The starting design was a nanobody (VHH) directed at a ParB/Sulfiredoxin domain-containing protein from Flavobacterium. All structures and binding changes described here were predicted by computation, and none was observed experimentally.

Target sequence: MIEITYEQVKEFLLETEFSHQPGQIEISFPILRRIHRRLQQGNSFNAIKIRNGRIVDGHHRYICHQLLNIIPETIIGGANSSQIKFTWKEINLTRDDYDDADTRRLFAERYDK

Starting nanobody: EVQLVESGGRLVRTGGSLRLSCAASGFTFSKFDMGWFRQAPGKEREVVAAIQRKGSFTWHADFVKGRFTISRDNAKNTVYLQMNSLKPEDTAVYYCAAKRFRLALNSEKLYYWGQGTQVTVSS

A model of the two together, with the target as the first chain:
């Protein structure tokens, strides 16, 4: 099992042509690393929600599936009437962990069984 | 109760400046990315600018780059939009929006919205 690095993900976001564009301006590298590890271990995650070619929910899961060249399950997301123009090339990859300790514990309970 | 209350919208002349404010309550403001959107009559709502929860990263739409600047003051639970060199095509209702990102559980919500503030730019 190979752990992704911040630099590998940064380069991937700049160099890859993605089928779906983001609905947010930032993603968290620590979250990507946690999901990527569990995808490599064979865990499944909830479907990515997409509407009109743009990700509504599941940005981190989407990138992790792309990194592993795995086709994710997708469903049509709920109505989002806003026109978003964000791109993966512009997205900020933060080193900050969005998760607090409780959320990290719940993630581990769900996926480290 | 989540509340976002925009203020500062008014009538201004072409070339003028405005500063919009959005006061937030009912949630931990510093955990939310914030954005400004606008909607002109008969048009779809469009994103104008967005700012990361700590203020360390901003995004501005091409049609406002160099003219508008988003900022936030987490001590005051307020996000701002400084609008310079205003044009008639900037006339719209401006909405503040908040979005929280949750991690590996991926419980990301869509935006919470304010009621809007009217900006009118006259010739």
């Amino acid at each position: 099992m190979i752990e992704i690095t911040y630099e590998q993900v940064k380069e991937f976001l700049l160099e890859t042509e993605f089928s779906h564009q983001p609905g947010q301006i930032e993603i968290s590298f620590p979250i990507l690393r946690r999901i990527h590890r569990r995808l490599q271990q064979g865990n499944s995650f909830n479907a990515i929600k997409i509407r009109n070619g743009r990700i509504v929910d599941g940005h981190h899961r989407y990138i992790c599936h792309q990194l592993l060249n795995i086709i994710p399950e997708t469903i049509i997301g709920g109505a989002n009437s806003s026109q978003i123009k964000f791109t993966w090339k512009e997205i900020n990859l933060t080193r900050d962990d969005y998760d607090d300790a409780d959320t990290r514990r719940l993630f581990a309970e769900r996926y480290d069984k | 109760e989540v509340q976002l209350v925009e203020s500062g919208g008014r009538l201004v002349r072409t070339g003028g400046s405005l500063r919009l404010s959005c006061a937030a309550s009912g949630f931990t403001f510093s955990k939310f990315d914030m954005g400004w959107f606008r909607q002109a009559p008969g048009k779809e709502r469009e994103v104008v600018a967005a700012i990361q929860r700590k203020g360390s990263f901003t995004w501005h739409a091409d049609f406002v780059k160099g003219r508008f600047t988003i900022s936030r003051d987490n001590a005051k639970n307020t996000v701002y939009l400084q609008m310079n060199s205003l044009k008639p095509e900037d006339t719209a209702v401006y909405y503040c929006a908040a979005k929280r990102f949750r991690l590996a559980l991926n419980s990301e919500k869509l935006y919470y919205w304010g009621q809007g503030t009217q900006v009118t730019v006259s010739s």

Numbering runs sequentially along each chain and follows no antibody scheme. Residues belong to the binder unless marked as the target's.

The nanobody engaged the target with both its framework and its loops. Framework residues F37, E44, R45 and V47 lay along the target loop from S82 to F86, with R45 and V47 forming backbone hydrogen bonds to target Q83. In CDR2, A50, F57 and W59 gathered around target I25, Q52 hydrogen-bonded to target E26, and R53 and K54 formed salt bridges with target D96. CDR3 reached target Y98 and the helical target residues I31, T103, L106 and F107. Each mutant was compared with its parent, the best design at that point.

## Mutant K109P

The CDR3 swap K109P was computed to be favorable. The lysine had made no lasting contact, whereas proline rested against target D57. Elsewhere, L105 gained contact with target R110, and D33 no longer sat close to the like charge of target E26. Proline restricts the backbone and may have steadied a useful loop shape. This mutant became the parent.

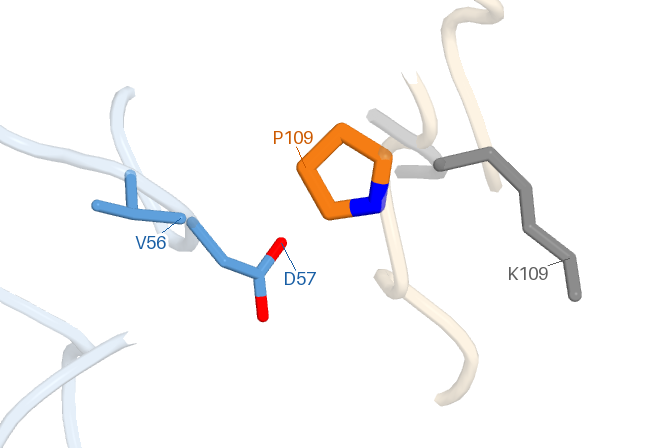
K109P beside target V56 and D57, with the old side chain in gray, the new one in orange and target residues in blue. These views use one predicted model apiece and draw its polar contacts as dashes; the description keeps to bonds found in a majority of the models.

## Mutant L105F+E108K

With L105F+E108K, computed binding went down. In the parent, L105 lay against target F45, F107, R110 and Y111, while E108 formed a salt bridge with target K49. The mutant could not be placed reliably on the target. Charge reversal near target K49 and crowding by the phenyl ring are both plausible causes, but their effects could not be separated.

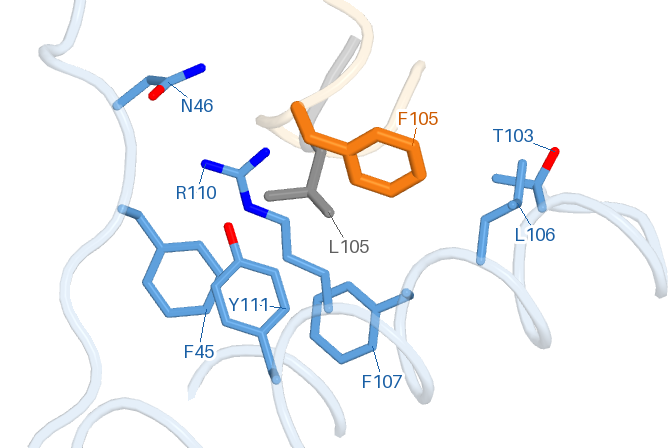
L105F among target residues including F45, F107, R110 and Y111.

## Mutant W59Q

W59Q, in CDR2, came out far behind in the prediction. The tryptophan had spanned target I25, K85, F86 and E90 and hydrogen-bonded to the last of these. No dependable arrangement emerged for the mutant. Glutamine can donate a hydrogen bond, but it probably could not replace the broad nonpolar face of the indole ring.

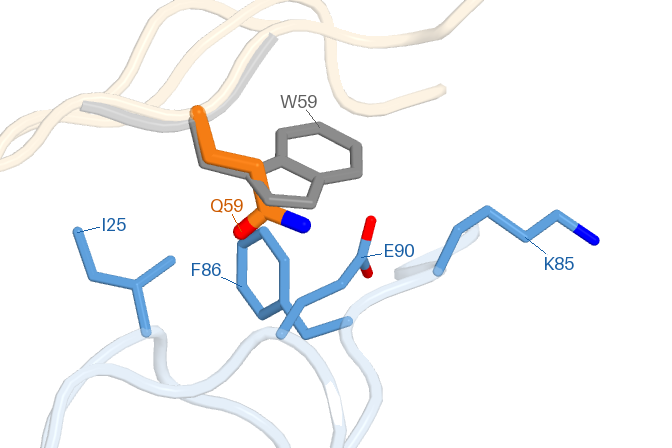
W59Q laid onto the parent's pose, with target I25, K85, F86 and E90.

## Mutant L103G+N106S

The double mutant L103G+N106S was a better predicted binder. L103 had leaned on target T103, while glycine only grazed target I31, Y98 and D99. N106 had lacked a steady partner, and serine lightly brushed target D57 and R61. Their neighbor L105 left target Y111 and gained target T103 and L106. The smaller residues may have let the loop settle differently, though neither can be credited alone. Both swaps joined K109P in the parent.

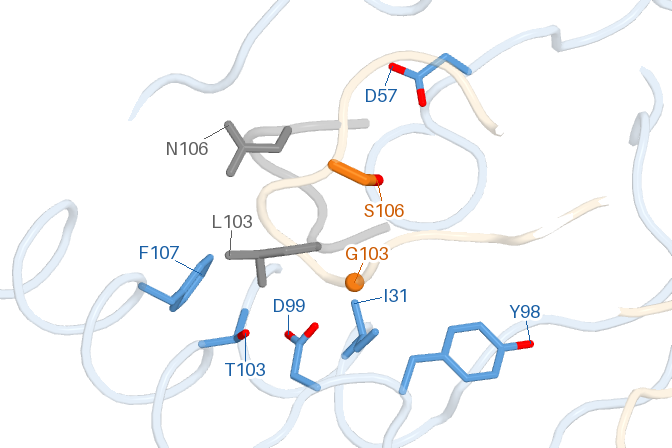
L103G+N106S with target I31, D57, Y98, D99, T103 and F107.

## Mutant Q52L

Computed binding went down sharply with Q52L. The CDR2 glutamine had hydrogen-bonded to target E26, a strand residue. Leucine made contact with target I25 and E26 but offered the carboxylate no donor, which likely made covering that charge costly. The framework contacts from E44 and R45 to target Q83 also disappeared.

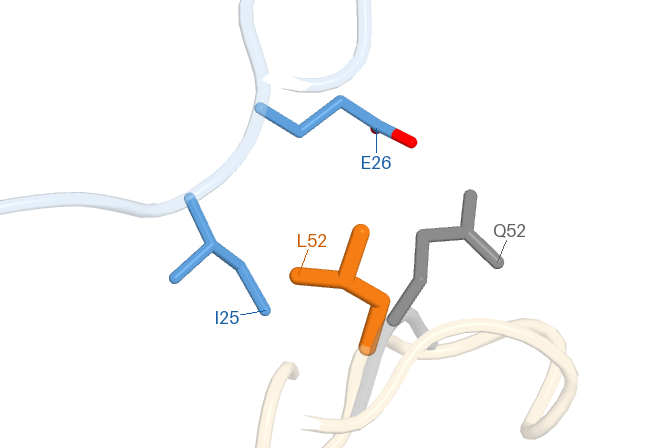
Q52L next to target I25 and E26.

## Mutant W59Y+E108T

W59Y+E108T was far inferior by the score. Of the tryptophan's partners, tyrosine kept only target F86, while threonine reduced the salt bridge with target K49 to a glancing contact. K99 gained a hydrogen bond to target Q24, but E44 and R45 released target Q83. Each swap removed a polar interaction, so either could have contributed.

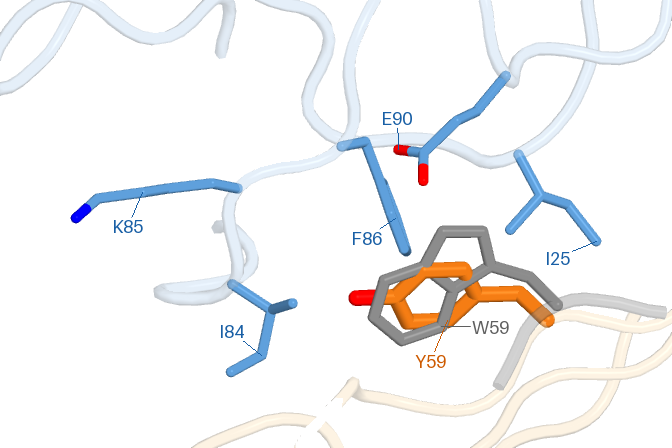
W59Y with target I25, I84, K85, F86 and E90.

## Mutant I51W

The CDR2 swap I51W was computed to be strongly unfavorable. Isoleucine had scarcely reached target I25, and the mutant had no well-defined binding mode, so the contacts do not explain the size of the loss. This position usually points into the nanobody fold, where a bulky tryptophan might distort CDR2.

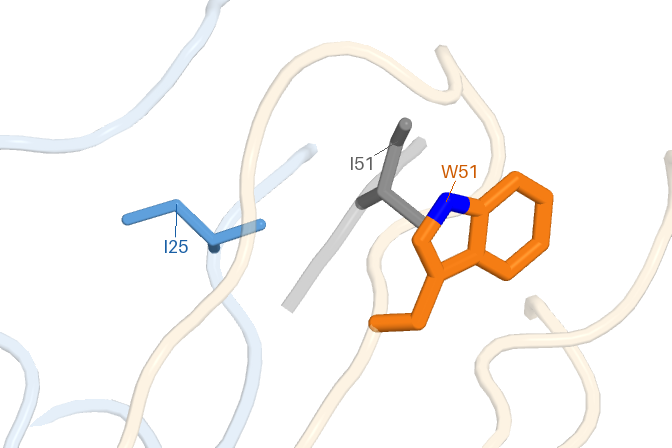
I51W near target I25.

## Mutant I51W+W59F

Combining the swaps I51W+W59F gave a much poorer predicted binder. Its placement on the target was again uncertain. Phenylalanine is aromatic but lacks the ring NH available to W59 for bonding with target E90. Because I51W alone had already caused a large predicted loss, this mutant said little about phenylalanine itself.

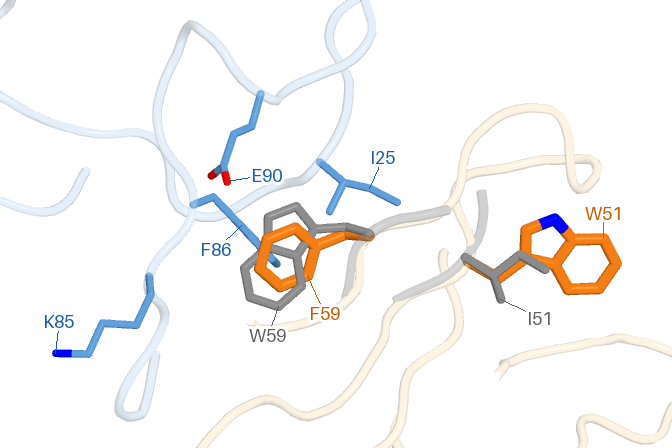
I51W+W59F superimposed on the parent's pose, with target I25, K85, F86 and E90.

## Mutant W59D

With W59D, computed binding went down steeply. There was no trustworthy model of the complex from which to read new contacts. Aspartate would remove the ring that covered target I25 and F86 and bring a negative charge near target E90, both likely penalties.

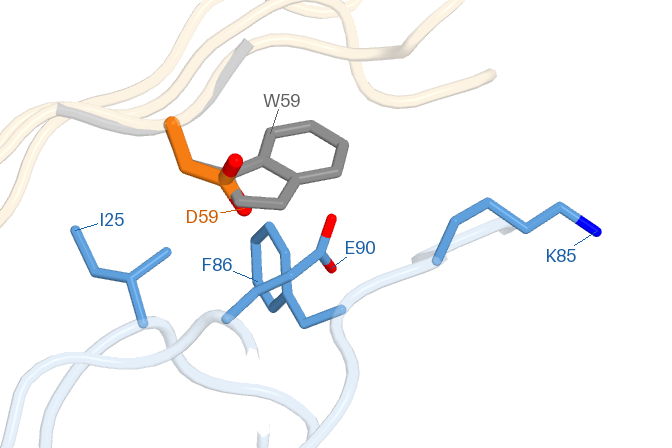
W59D overlaid on the parent's pose, beside target I25, K85, F86 and E90.

## Mutant K99F+A104V

The CDR3 pair K99F+A104V came out behind in the prediction. K99 had hydrogen-bonded to the backbone of target G23, whereas phenylalanine lay against target I25. Valine kept alanine's contacts with target I35 and F107 and its backbone hydrogen bond to target D99, and added target I31. However, E44 and R45 lost target Q83, and D33 approached the like charge of target E26. The added nonpolar contact apparently did not repay these costs.

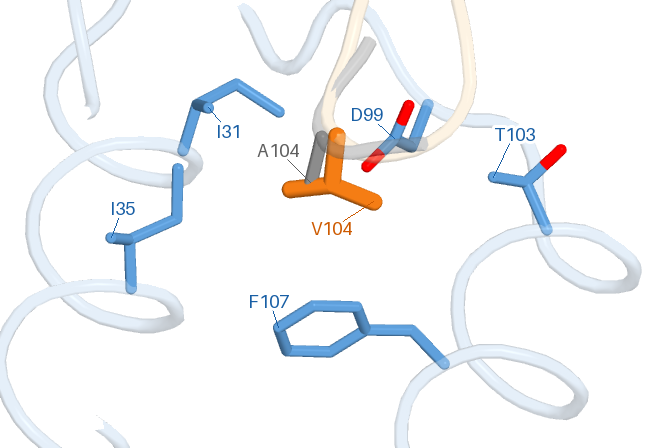
A104V among target I31, I35, D99, T103 and F107.

## Mutant R53W+K99F

R53W+K99F was inferior to the parent by the score. R53 had rested on target Y98, but tryptophan only skimmed target D96. F99 again exchanged the bond to target G23 for contact with target I25. Although binder Y111 gained target I84, E44 and R45 parted from target Q83, and D33 neared target E26. The losses shared with the preceding mutant suggested a role for K99F without isolating it.

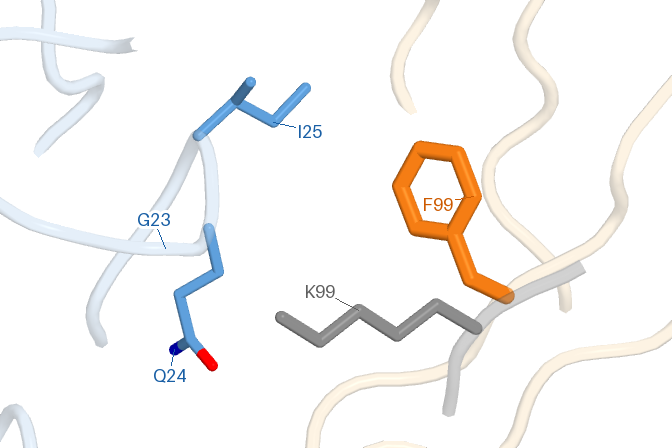
K99F beside target G23, Q24 and I25.

## Mutant R53G

R53G produced a much poorer predicted binder. Glycine gave up the arginine's contact with target Y98 and found no replacement. F57 also lost target I91, W59 lost target K85, and F101 lost target Q24. New hydrogen bonds, from K99 to target Q24 and from binder Y111 to the target G23 backbone, evidently did not compensate. The spread of losses suggests that glycine loosened CDR2 as a whole.

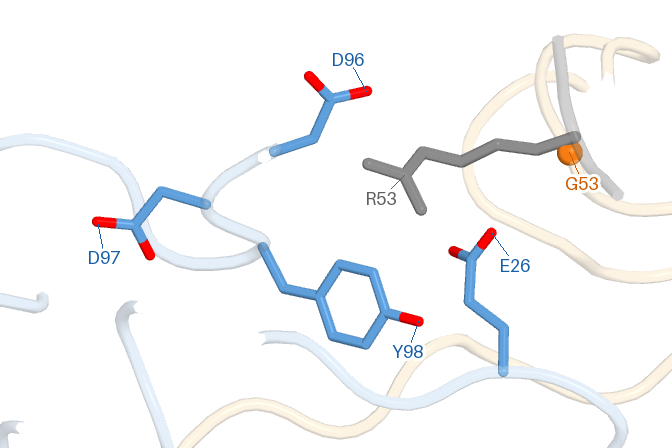
R53G with target E26, D96, D97 and Y98.

## Mutant W59V+S106Y

The pair W59V+S106Y was computed to be unfavorable. Valine retained target I25 and F86 but lost target K85 and E90, and Y106 found no stable partner. F101 shifted from target Q24 to target I31, and the framework's hold on target Q83 loosened. The decline was milder than in the earlier W59 mutants, a difference the contacts do not clearly explain.

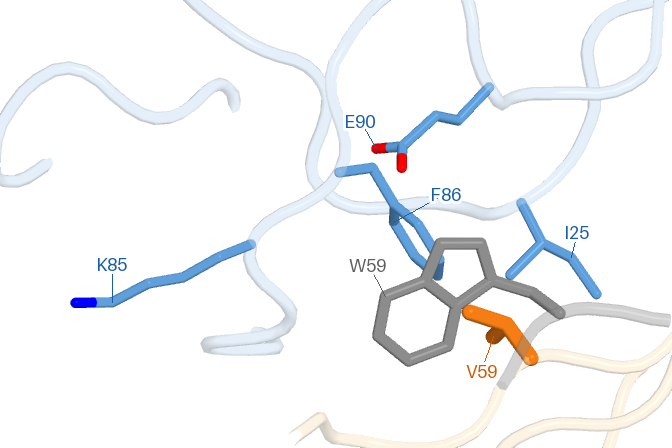
W59V facing target I25, K85, F86 and E90.

## Mutant K99F

When K99F was made alone, computed binding went down. The hydrogen bond to the target G23 backbone vanished, and here the ring made no persistent contact. E44 and R45 once more lost target Q83. A flexible donor thus seems to suit this target loop better than a phenyl ring. Since this swap sufficed for a loss, the separate effects of A104V and R53W remained unresolved.

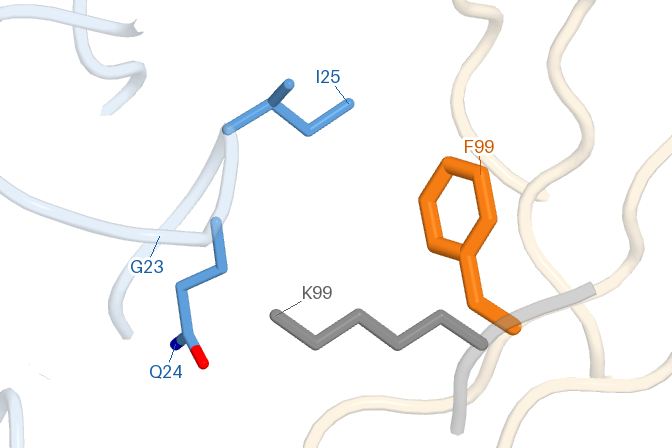
The single swap K99F with target G23, Q24 and I25.

## Mutant G103A

G103A came out behind its parent in the prediction. Where glycine had made only faint contacts, alanine pressed against target I31 and H60. The adjacent A104 lost target I35 and its backbone hydrogen bond to target D99. K99 moved from target G23 to target Q24, while binder Y111 bonded to the target G23 backbone. Even a methyl group appeared enough to displace the loop.

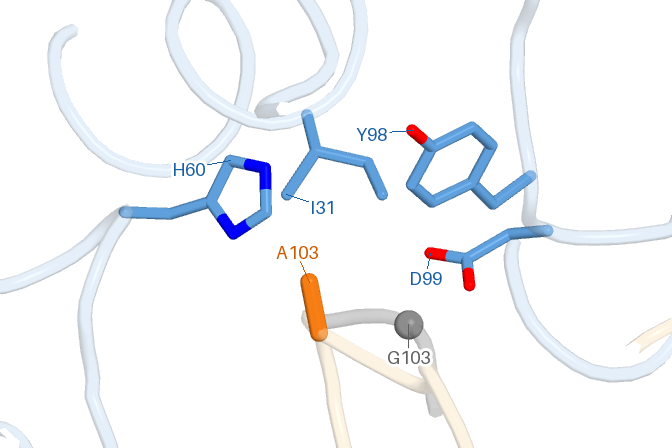
G103A among target I31, H60, Y98 and D99.

## Mutant W59M

By the score, W59M was far inferior. Methionine held only target F86 and could not supply the hydrogen bond to target E90. F57 lost target I91 and the framework lost part of its contact with target Q83, although K99 gained a bond to target Q24. Hydrophobicity alone seemed insufficient at this site.

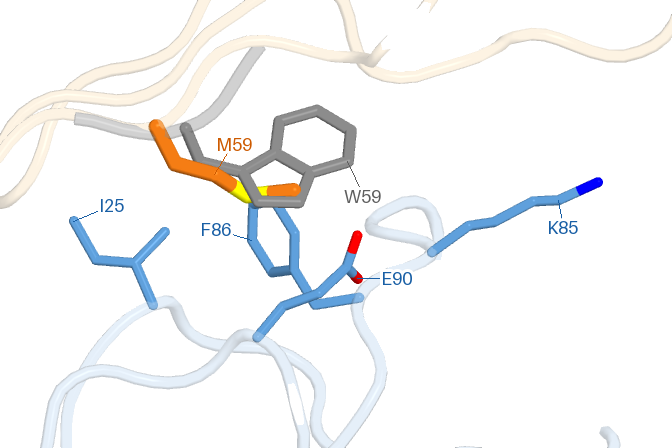
W59M against target I25, K85, F86 and E90.

## Mutant G103H

The G103H mutant was a poorer predicted binder. Histidine lay on target T103, as the original leucine had, and L105 left target T103 and L106 to return to target Y111. E44 also lost its packing against target Q83. The shift of L105 reversed the one seen with L103G+N106S, suggesting that a large residue at binder position 103 competes with L105 for the target helix.

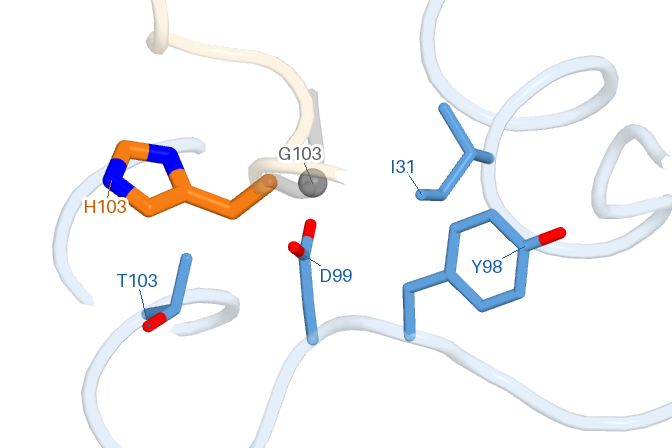
G103H with target I31, Y98, D99 and T103.

## Mutant F101P

With the CDR3 swap F101P, computed binding went up. Phenylalanine had contacted target Q24 and Y98, and proline kept only the latter. K99 settled against target Q24 and gave up its bond to the target G23 backbone. These exchanges do not obviously explain the gain, which may instead reflect a stiffer loop. The swap was kept.

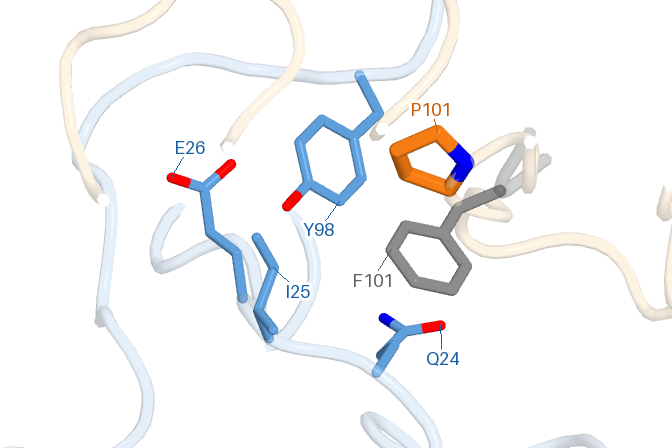
F101P beside target Q24, I25, E26 and Y98.

## The resulting design

The best design in the series carried F101P+L103G+N106S+K109P, all in CDR3. It came out far ahead of the starting nanobody in the prediction, and its interface was modelled with confidence.

Final nanobody: EVQLVESGGRLVRTGGSLRLSCAASGFTFSKFDMGWFRQAPGKEREVVAAIQRKGSFTWHADFVKGRFTISRDNAKNTVYLQMNSLKPEDTAVYYCAAKRPRGALSSEPLYYWGQGTQVTVSS

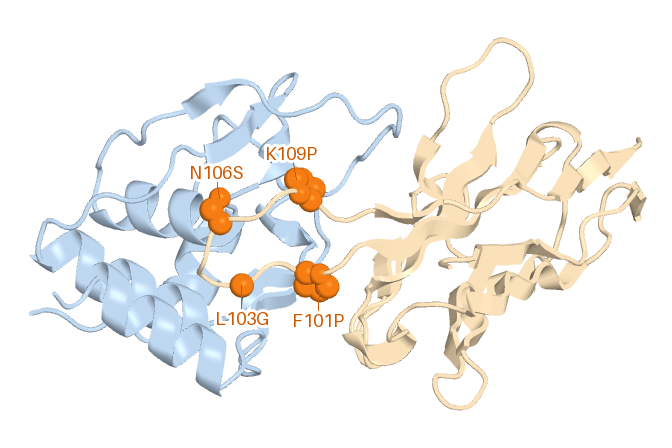
The whole final complex, with the target in pale blue, the binder in pale orange and the side chains changed by F101P+L103G+N106S+K109P as orange spheres.

Against this target, the predictions favor a binder anchored by CDR2 and the framework. Position 59 prefers tryptophan, which covers target K85 and F86 while hydrogen-bonding to target E90. Every mutant that replaced it fell behind, though only glutamine, aspartate and methionine were tested alone. Position 52 suits a polar donor for target E26, and position 53 favors arginine over glycine. The final model also retains K54 against target D96, F57 on target I25, I91 and N92, and the framework's backbone pairing with target Q83, although these were never varied directly.

In CDR3, the predictions favor proline at 101 and 109 and glycine at 103, here accompanied by serine at 106. In that arrangement A104 and L105 meet the helical surface around target F107, lysine at 99 donates a hydrogen bond to target Q24, and glutamate at 108 pairs with target K49. The computed results argue against tryptophan at 51, added bulk at 103 and nonpolar replacements for the donors at 52 and 99, and, less directly, against removing the negative charge at 108.